Our target is a flavodoxin from Bacteroidales: MKKIGIFYGSTTGTTLEVAQEIAKCLDVKPEDVHDVASVSPSSVAGYDMVILGASTWGAGDLQEDMATFIDGLQALDLENKEVAIFGCGDESMSDTFCNSVGEIYHRLHDTHAMFIAPFNNDGYNYQHSDSNVHGLIVGLCIDNVNHPEMTSDRVKKWCDVIKEEIV

Our starting design is a 73-residue minibinder: MRLTLKEMLEASKADLEYARRNGGYTASSARRQFRLLIIIELVEEKLADPDSTEDEPVDEEFERKIRRRVRRQ

Here is the predicted structure of the unmutated complex.
């Protein structure tokens, strides 16, 4: 059975709420759900699978606590780690929707992490998202600002994708 | 007989689009989608090298790099 850690960067609590919903779906205990502001990047060593999530802020910027955490992760060799990514955004910020998902993906690319759990952005209406890498949505995007009614189903379906990777 | 960088890029992009539209989100399909993405990204990185051209054949060293990276996925 793979040990799963959830690591989130949240300023207003929205990303924490999604992290907790993911934890519920995957039976991840509260002690394995981490605010990245409060833990060291080396904490990922204790997990087989790492779920990383952050909001998108400003002009498409990754949430600052996660950006700092990712700086530390970039120095690590994650070859034996499965990594899944989620992010919270606002489709009315239509040129930068959930860009945090794409930024996390790209910044960890050279760590050799095994990325898992691609998804879709069906039902959202935006012009651009860095979560779309050559047509593949590389993680879960959530908009609780404009589409809170879509979140539970999207989280459940994405967690079903992750469960395919649990041994 | 080797593909060019351009041919590998276009074939990998076409294969990714097909897999995304038809493969669903099973573990095997998700792994294939990320493997194809890795190939695309490695080819694009190679093409960003000012000494590379899109019409050059893929050399054996680059092919081995791709195979090592995608095997881990």
């Amino acid at each position: 059975m793979k040990k799963i850690g959830i690591f989130y960067g949240s300023t207003t609590g929205t990303t924490l709420e999604v992290a907790q919903e993911i934890a519920k779906c995957l039976d991840v205990k509260p002690e394995d759900v981490h605010d990245v502001a409060s833990v060291s990047p080396s904490s990922v060593a204790g997990y087989d699978m790492v779920i990383l999530g952050a909001s998108t802020w400003g002009a498409g910027d990754l949430q600052e606590d996660m950006a700092t955490f990712i700086d530390g992760l970039q120095a690590l060799d994650l070859e034996n780690k499965e990594v899944a990514i989620f992010g919270c955004g606002d489709e009315s910020m239509s040129d930068t929707f959930c860009n945090s998902v794409g930024e996390i993906y790209h910044r960890l690319h050279d760590t050799h992490a095994m990325f898992i759990a691609p998804f879709n952005n069906d039902g959202y209406n935006y012009q651009h998202s860095d979560s779309n890498v050559h047509g593949l949505i590389v993680g879960l995007c959530i908009d609780n600002v404009n589409h809170p009614e879509m979140t539970s189903d999207r989280v459940k379906k994405w967690c079903d994708v992750i469960k395919e990777e649990i041994v | 007989m080797r593909l060019t960088l351009k041919e590998m890029l276009e074939a990998s992009k076409a294969d990714l689009e097909y897999a995304r539209r038809n493969g669903g989100y099973t573990a095997s399909s998700a792994r294939r989608q990320f493997r194809l993405l890795i190939i695309i990204e490695l080819v694009e990185e190679k093409l960003a090298d000012p000494d590379s051209t899109e019409d050059e054949p893929v050399d054996e060293e680059f092919e081995r790099k791709i195979r090592r990276r995608v095997r881990r996925q």

The site centers on a hydrophobic patch formed by the target's Tyr105, Phe115, Ile116, Pro118 and Leu136. The binder lays its second helix across it, presenting Phe34 and Leu37. On either side, binder Arg31 forms salt bridges with target Glu82 and Glu165, and binder Glu41 hydrogen-bonds to target Tyr105 and His109.

Every structure and outcome here is a computed prediction, and no binding has been measured. Each mutant is built on the current lead, initially the starting design, and compared with it.

## Mutant 1

R20E, R31L, L37F and E41Y together rank far worse. The changes remove binder Arg31's positive charge and Glu41's hydrogen-bonding carboxylate, while enlarging a central leucine. No reliable complex is predicted, so we cannot inspect the new contacts.

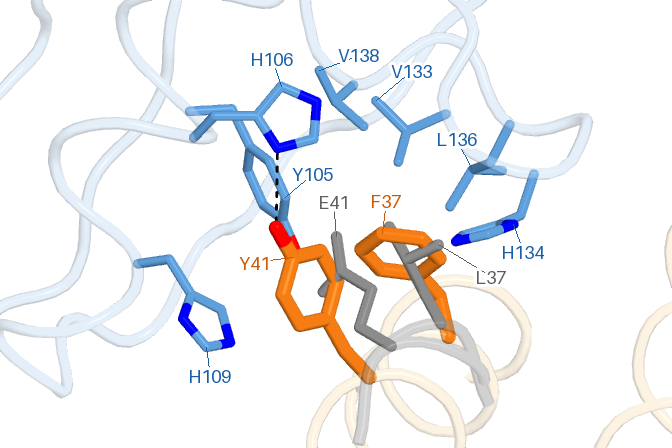
L37F and E41Y, with old side chains gray, new ones orange and target residues, including Tyr105 and His109, blue. Dashes in these pictures mark polar contacts in a single prediction; the text counts only contacts that most of the models share.

## Mutant 2

A27D, F34W, L37A and Q73M give a much poorer predicted binder, with no dependable placement. Reshaping both central hydrophobic residues may spoil the fit, and binder Asp27 would bring a negative charge beside target Glu164.

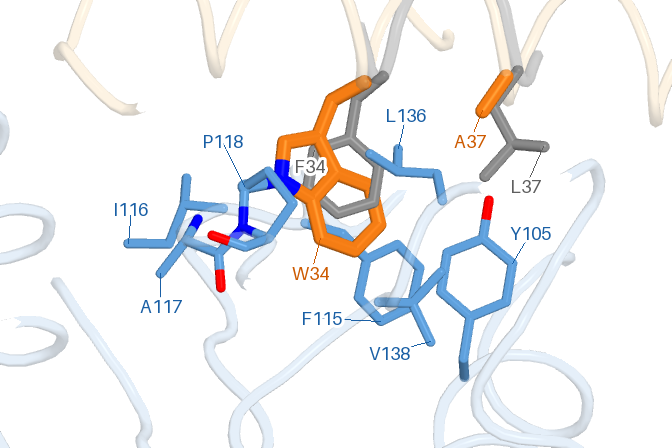
F34W and L37A near target Tyr105, Phe115 and Leu136.

## Mutant 3

L16Y, R20Q, F34V and E41K are predicted to weaken binding sharply, leaving the binder's position uncertain. Valine has less reach into the patch than phenylalanine, and lysine cannot accept hydrogen bonds as binder Glu41 can. Either might contribute.

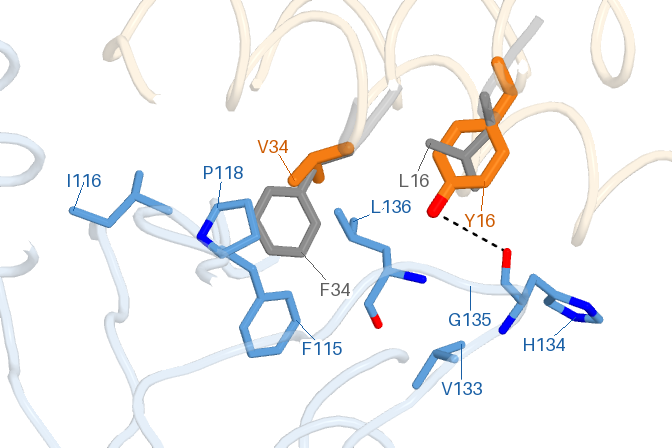
F34V and L16Y near target Phe115, Pro118 and His134.

## Mutant 4

With K13Y, Y25V, A30I and Q73E, the design ranks far worse and finds no convincing fit. Binder Tyr25's ring, which rests on target Phe119 and Val161, is gone, and branched isoleucine may sit awkwardly against target Pro118.

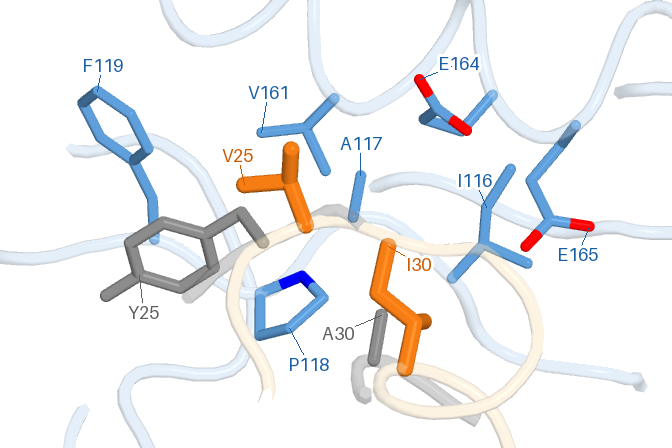
Y25V and A30I near target Pro118, Phe119 and Val161.

## Mutant 5

A27L, L37W, I40H and R69Y are predicted to diminish binding greatly. Tryptophan may be too large for binder Leu37's place between target Tyr105 and His134, but without a trustworthy complex this remains a guess.

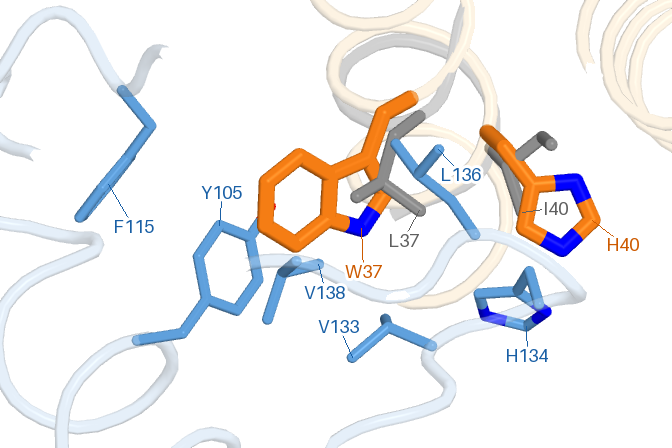
L37W and I40H, laid onto the earlier design's pose, near target Tyr105 and His134.

## Mutant 6

T26K ranks about the same. Both threonine and lysine in this binder loop only graze target Glu164, so the added charge finds no salt bridge. We keep the starting design.

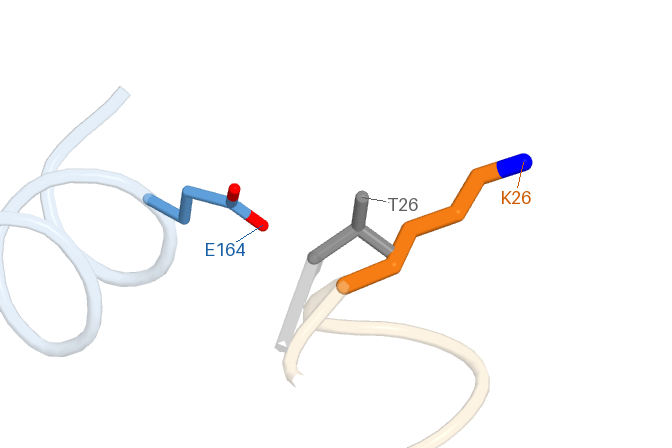
T26K beside target Glu164.

## Mutant 7

Q33M is a better predicted binder. This second-helix residue lies against target Leu136 before and after, and methionine's nonpolar side chain probably suits that leucine better than a polar amide does. Although binder Arg72 slips off target Glu79, this mutant becomes the current lead.

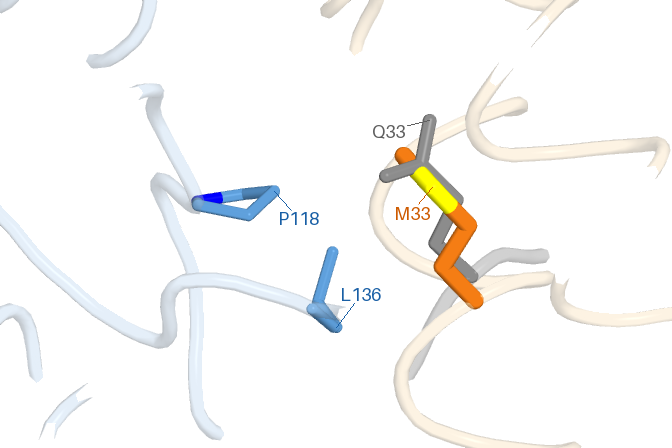
Q33M near target Pro118 and Leu136.

## Mutant 8

R31L, M33F, R69V and R72S rank far worse. Binder Phe33 still meets target Leu136, but binder Leu31 forfeits the salt bridges and merely brushes target Met114. Binder Val69 gives up arginine's hydrogen bonding to target His109 and contact with His112. These polar losses plausibly contribute.

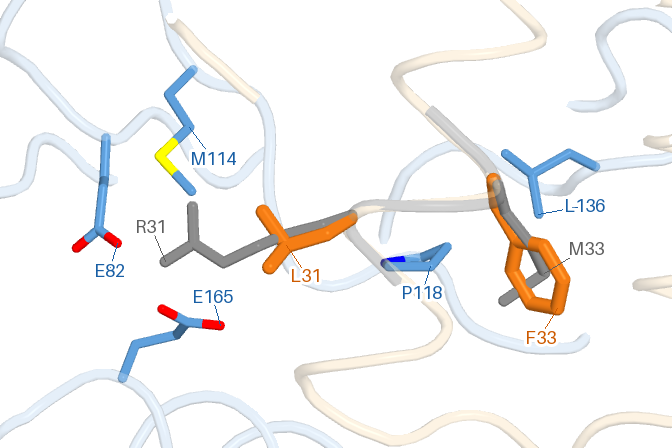
R31L and M33F near target Glu82, Leu136 and Glu165.

## Mutant 9

R21K leaves predicted binding essentially unchanged. Neither side chain at this first-helix position holds a lasting contact with the target, and the charge is conserved. The current lead stays.

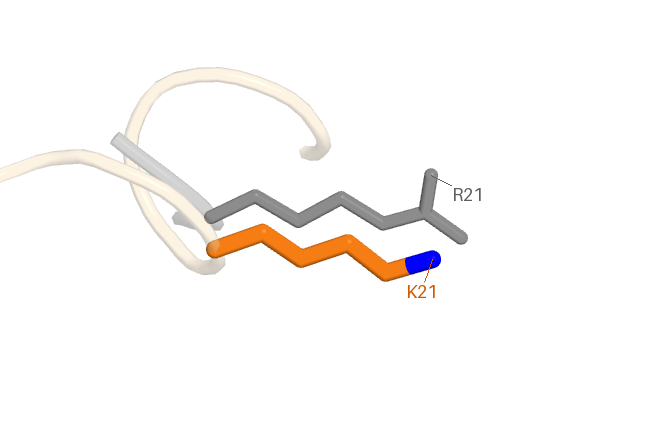
R21K, with no target residue close enough to draw.

## Mutant 10

R20Q ranks level with the current lead and is not kept. Glutamine preserves arginine's hydrogen bond to the backbone of target Gly135 and its contact with Leu136, suggesting that the positive charge is dispensable here.

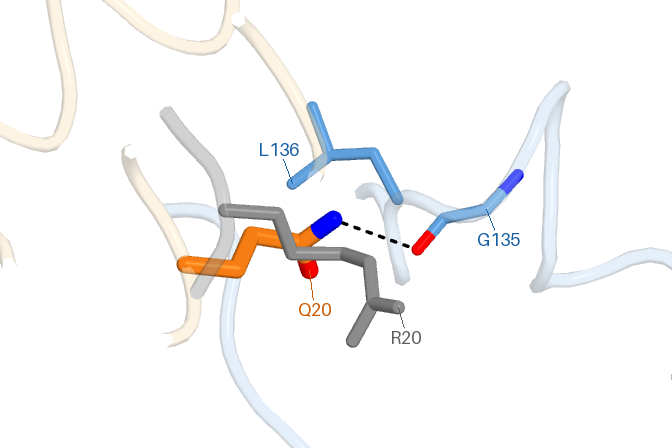
R20Q beside target Gly135 and Leu136.

## Mutant 11

A30G, R31Q, E41L and E44A make a far poorer predicted binder, with no reliable docking. They remove the charged groups that engage target Glu82, Glu165, Tyr105, His109 and His134. Glycine may also loosen the binder's second helix.

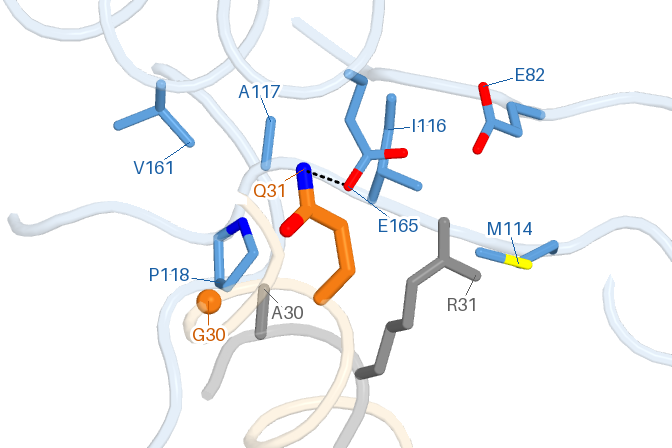
R31Q and A30G near target Glu82, Pro118 and Glu165.

## Mutant 12

L37F alone is predicted to weaken binding. The ring keeps leucine's contacts with target Tyr105, Val133 and His134 and adds Leu136 and Val138, while binder Leu16 shifts from target His134 to Leu136. The bulk may disturb neighboring packing: touching more residues need not mean fitting better.

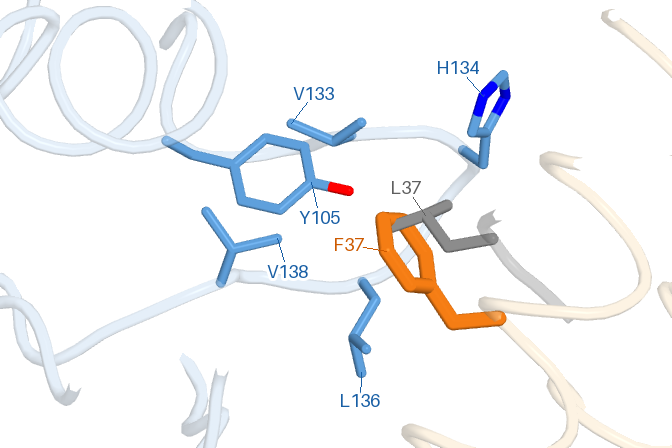
L37F among target Tyr105, Val133, His134, Leu136 and Val138.

## Mutant 13

L16H, Y25M, A30K and E41Y rank much worse. Binder His16 gains a hydrogen bond to the backbone of target His134, and binder Lys30 a salt bridge to target Glu164. However, binder positions 37 and 41 both lose target Tyr105, and binder Met25 loses tyrosine's packing. The losses seem to outweigh the gains.

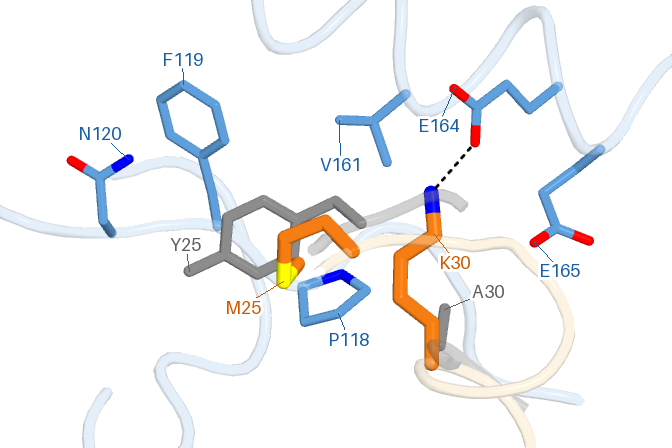
Y25M and A30K near target Pro118, Phe119 and Glu164.

## Mutant 14

D49E, E63A, V70T and Q73Y rank about the same and are set aside. The first three make no persistent target contact. Binder Tyr73, like glutamine, lies against target Met114 and hydrogen-bonds to the Phe115 backbone. Binder Arg31 loses its bridge to target Glu82, perhaps offset by new hydrogen bonds from binder Arg72.

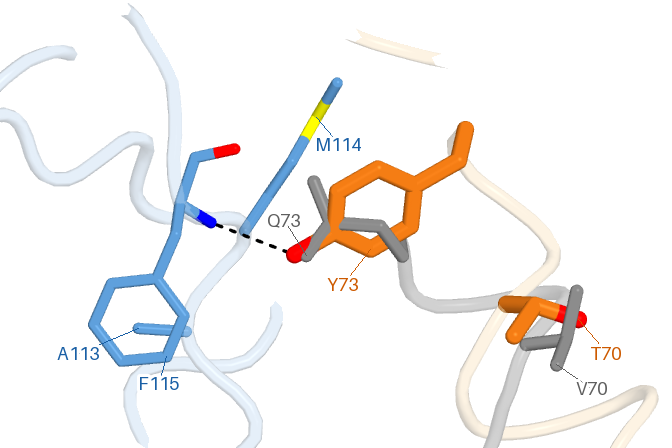
Q73Y and V70T with target Ala113, Met114 and Phe115.

## Mutant 15

A27G, R31S, I40F and R72K are predicted to diminish binding severely. Binder Ser31 offers a hydrogen bond to target Glu165 in place of the salt bridges, and binder Gly27 loses alanine's close packing. Binder Phe40 still meets target His134, so the damage may lie mainly at the site's acidic edge.

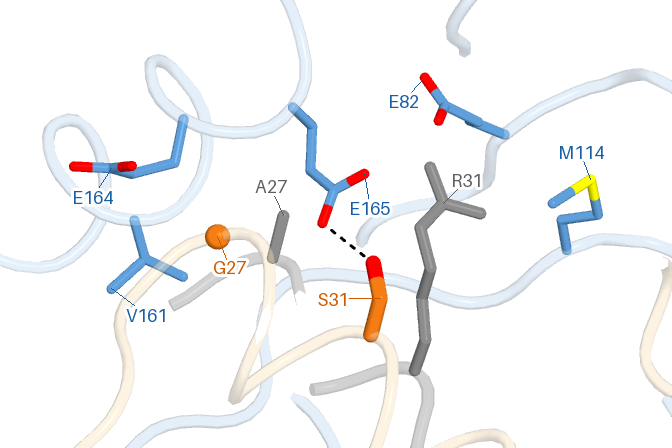
R31S and A27G near target Glu82, Glu164 and Glu165.

## Mutant 16

Y25R, A27L, A30K and R72K leave predicted binding about where it is, and none is kept. Binder Arg25 loses the aromatic packing, but binder Lys30 reaches target Pro118 and Val161 and pairs with Glu164, possibly compensating. Mutant 13 makes a similar trade, which casts suspicion on its other changes, particularly E41Y.

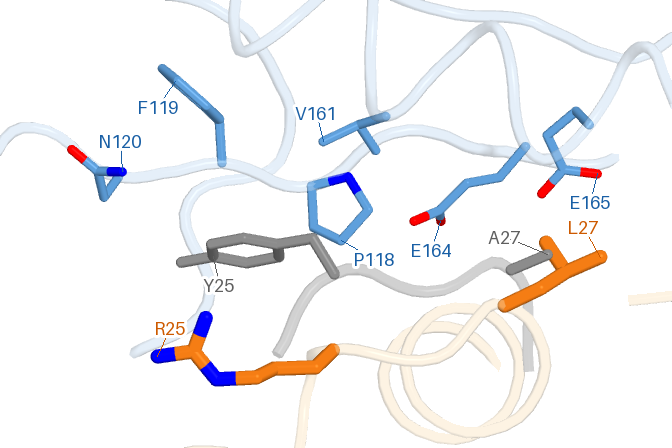
Y25R and A27L near target Phe119, Glu164 and Glu165.

## Mutant 17

K13L, F34M, I38L and Q73Y are predicted to strengthen binding, and all enter the current lead. Binder Leu13 settles against target His134, which lysine only skims, as binder Leu16 loses that contact. Binder Met34 covers less than phenylalanine but keeps target Phe115 and Pro118. Binder Leu38 just reaches target His109, and binder Tyr73 preserves glutamine's contacts. Nonpolar packing on the target's His134 may help, but no single change can take the credit.

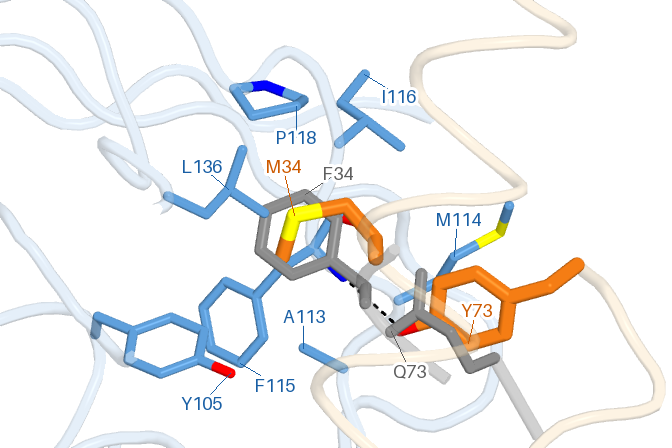
F34M and Q73Y near target Met114, Phe115 and Pro118.

## Mutant 18

F62L makes no appreciable difference to the ranking and is not retained. This third-helix position has no sustained contact with the target as either residue.

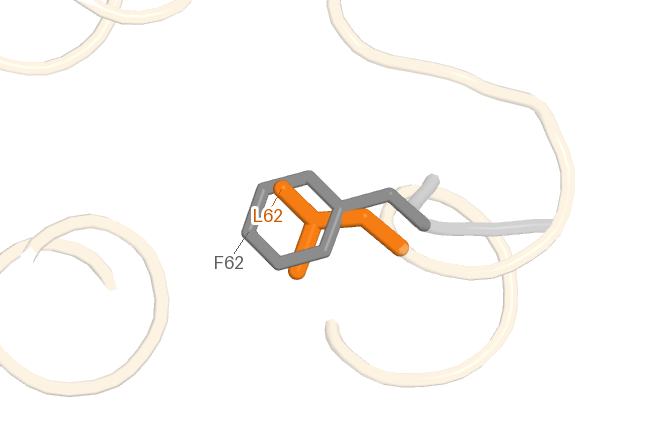
F62L, with no target residue near enough to show.

## What the predictions favor

Mutant 17 is the best overall, a better predicted binder than the start, with a confidently modelled interface. It carries K13L, Q33M, F34M, I38L and Q73Y: MRLTLKEMLEASLADLEYARRNGGYTASSARRMMRLLLIIELVEEKLADPDSTEDEPVDEEFERKIRRRVRRY

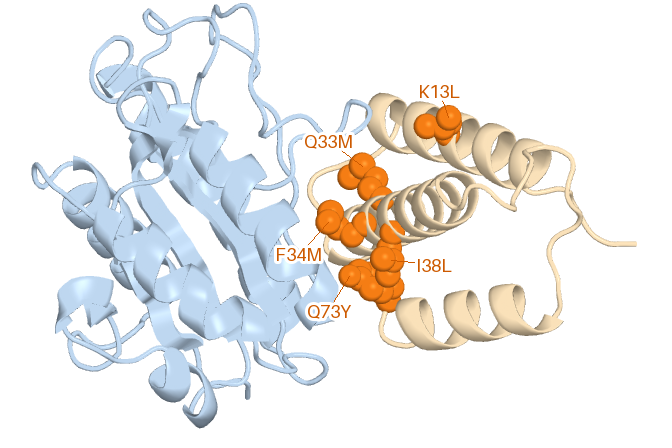
The final complex, with the target pale blue, the binder pale orange and side chains that differ from the start as orange spheres.

The predictions favor a second helix with medium-sized nonpolar residues at its center. Binder Met33, against target Leu136, is the only isolated improvement. Position 34 accommodates phenylalanine or methionine over target Phe115 and Pro118, while position 37 prefers leucine to phenylalanine. Binder Leu13 and Ile40 add packing against target His134.

Around that center, they favor binder Arg31 facing target Glu82 and Glu165, and binder Glu41 hydrogen-bonding to target Tyr105. Every mutant replacing either ranks far worse, though always alongside other changes. The binder's edges appear more tolerant: arginine or glutamine at 20, and glutamine or tyrosine at 73, maintain hydrogen bonds to the target backbone.

On these predictions, we should avoid extra bulk at binder position 37 and avoid giving up the charged side chains at 31 and 41, even when a mutant offers new contacts elsewhere.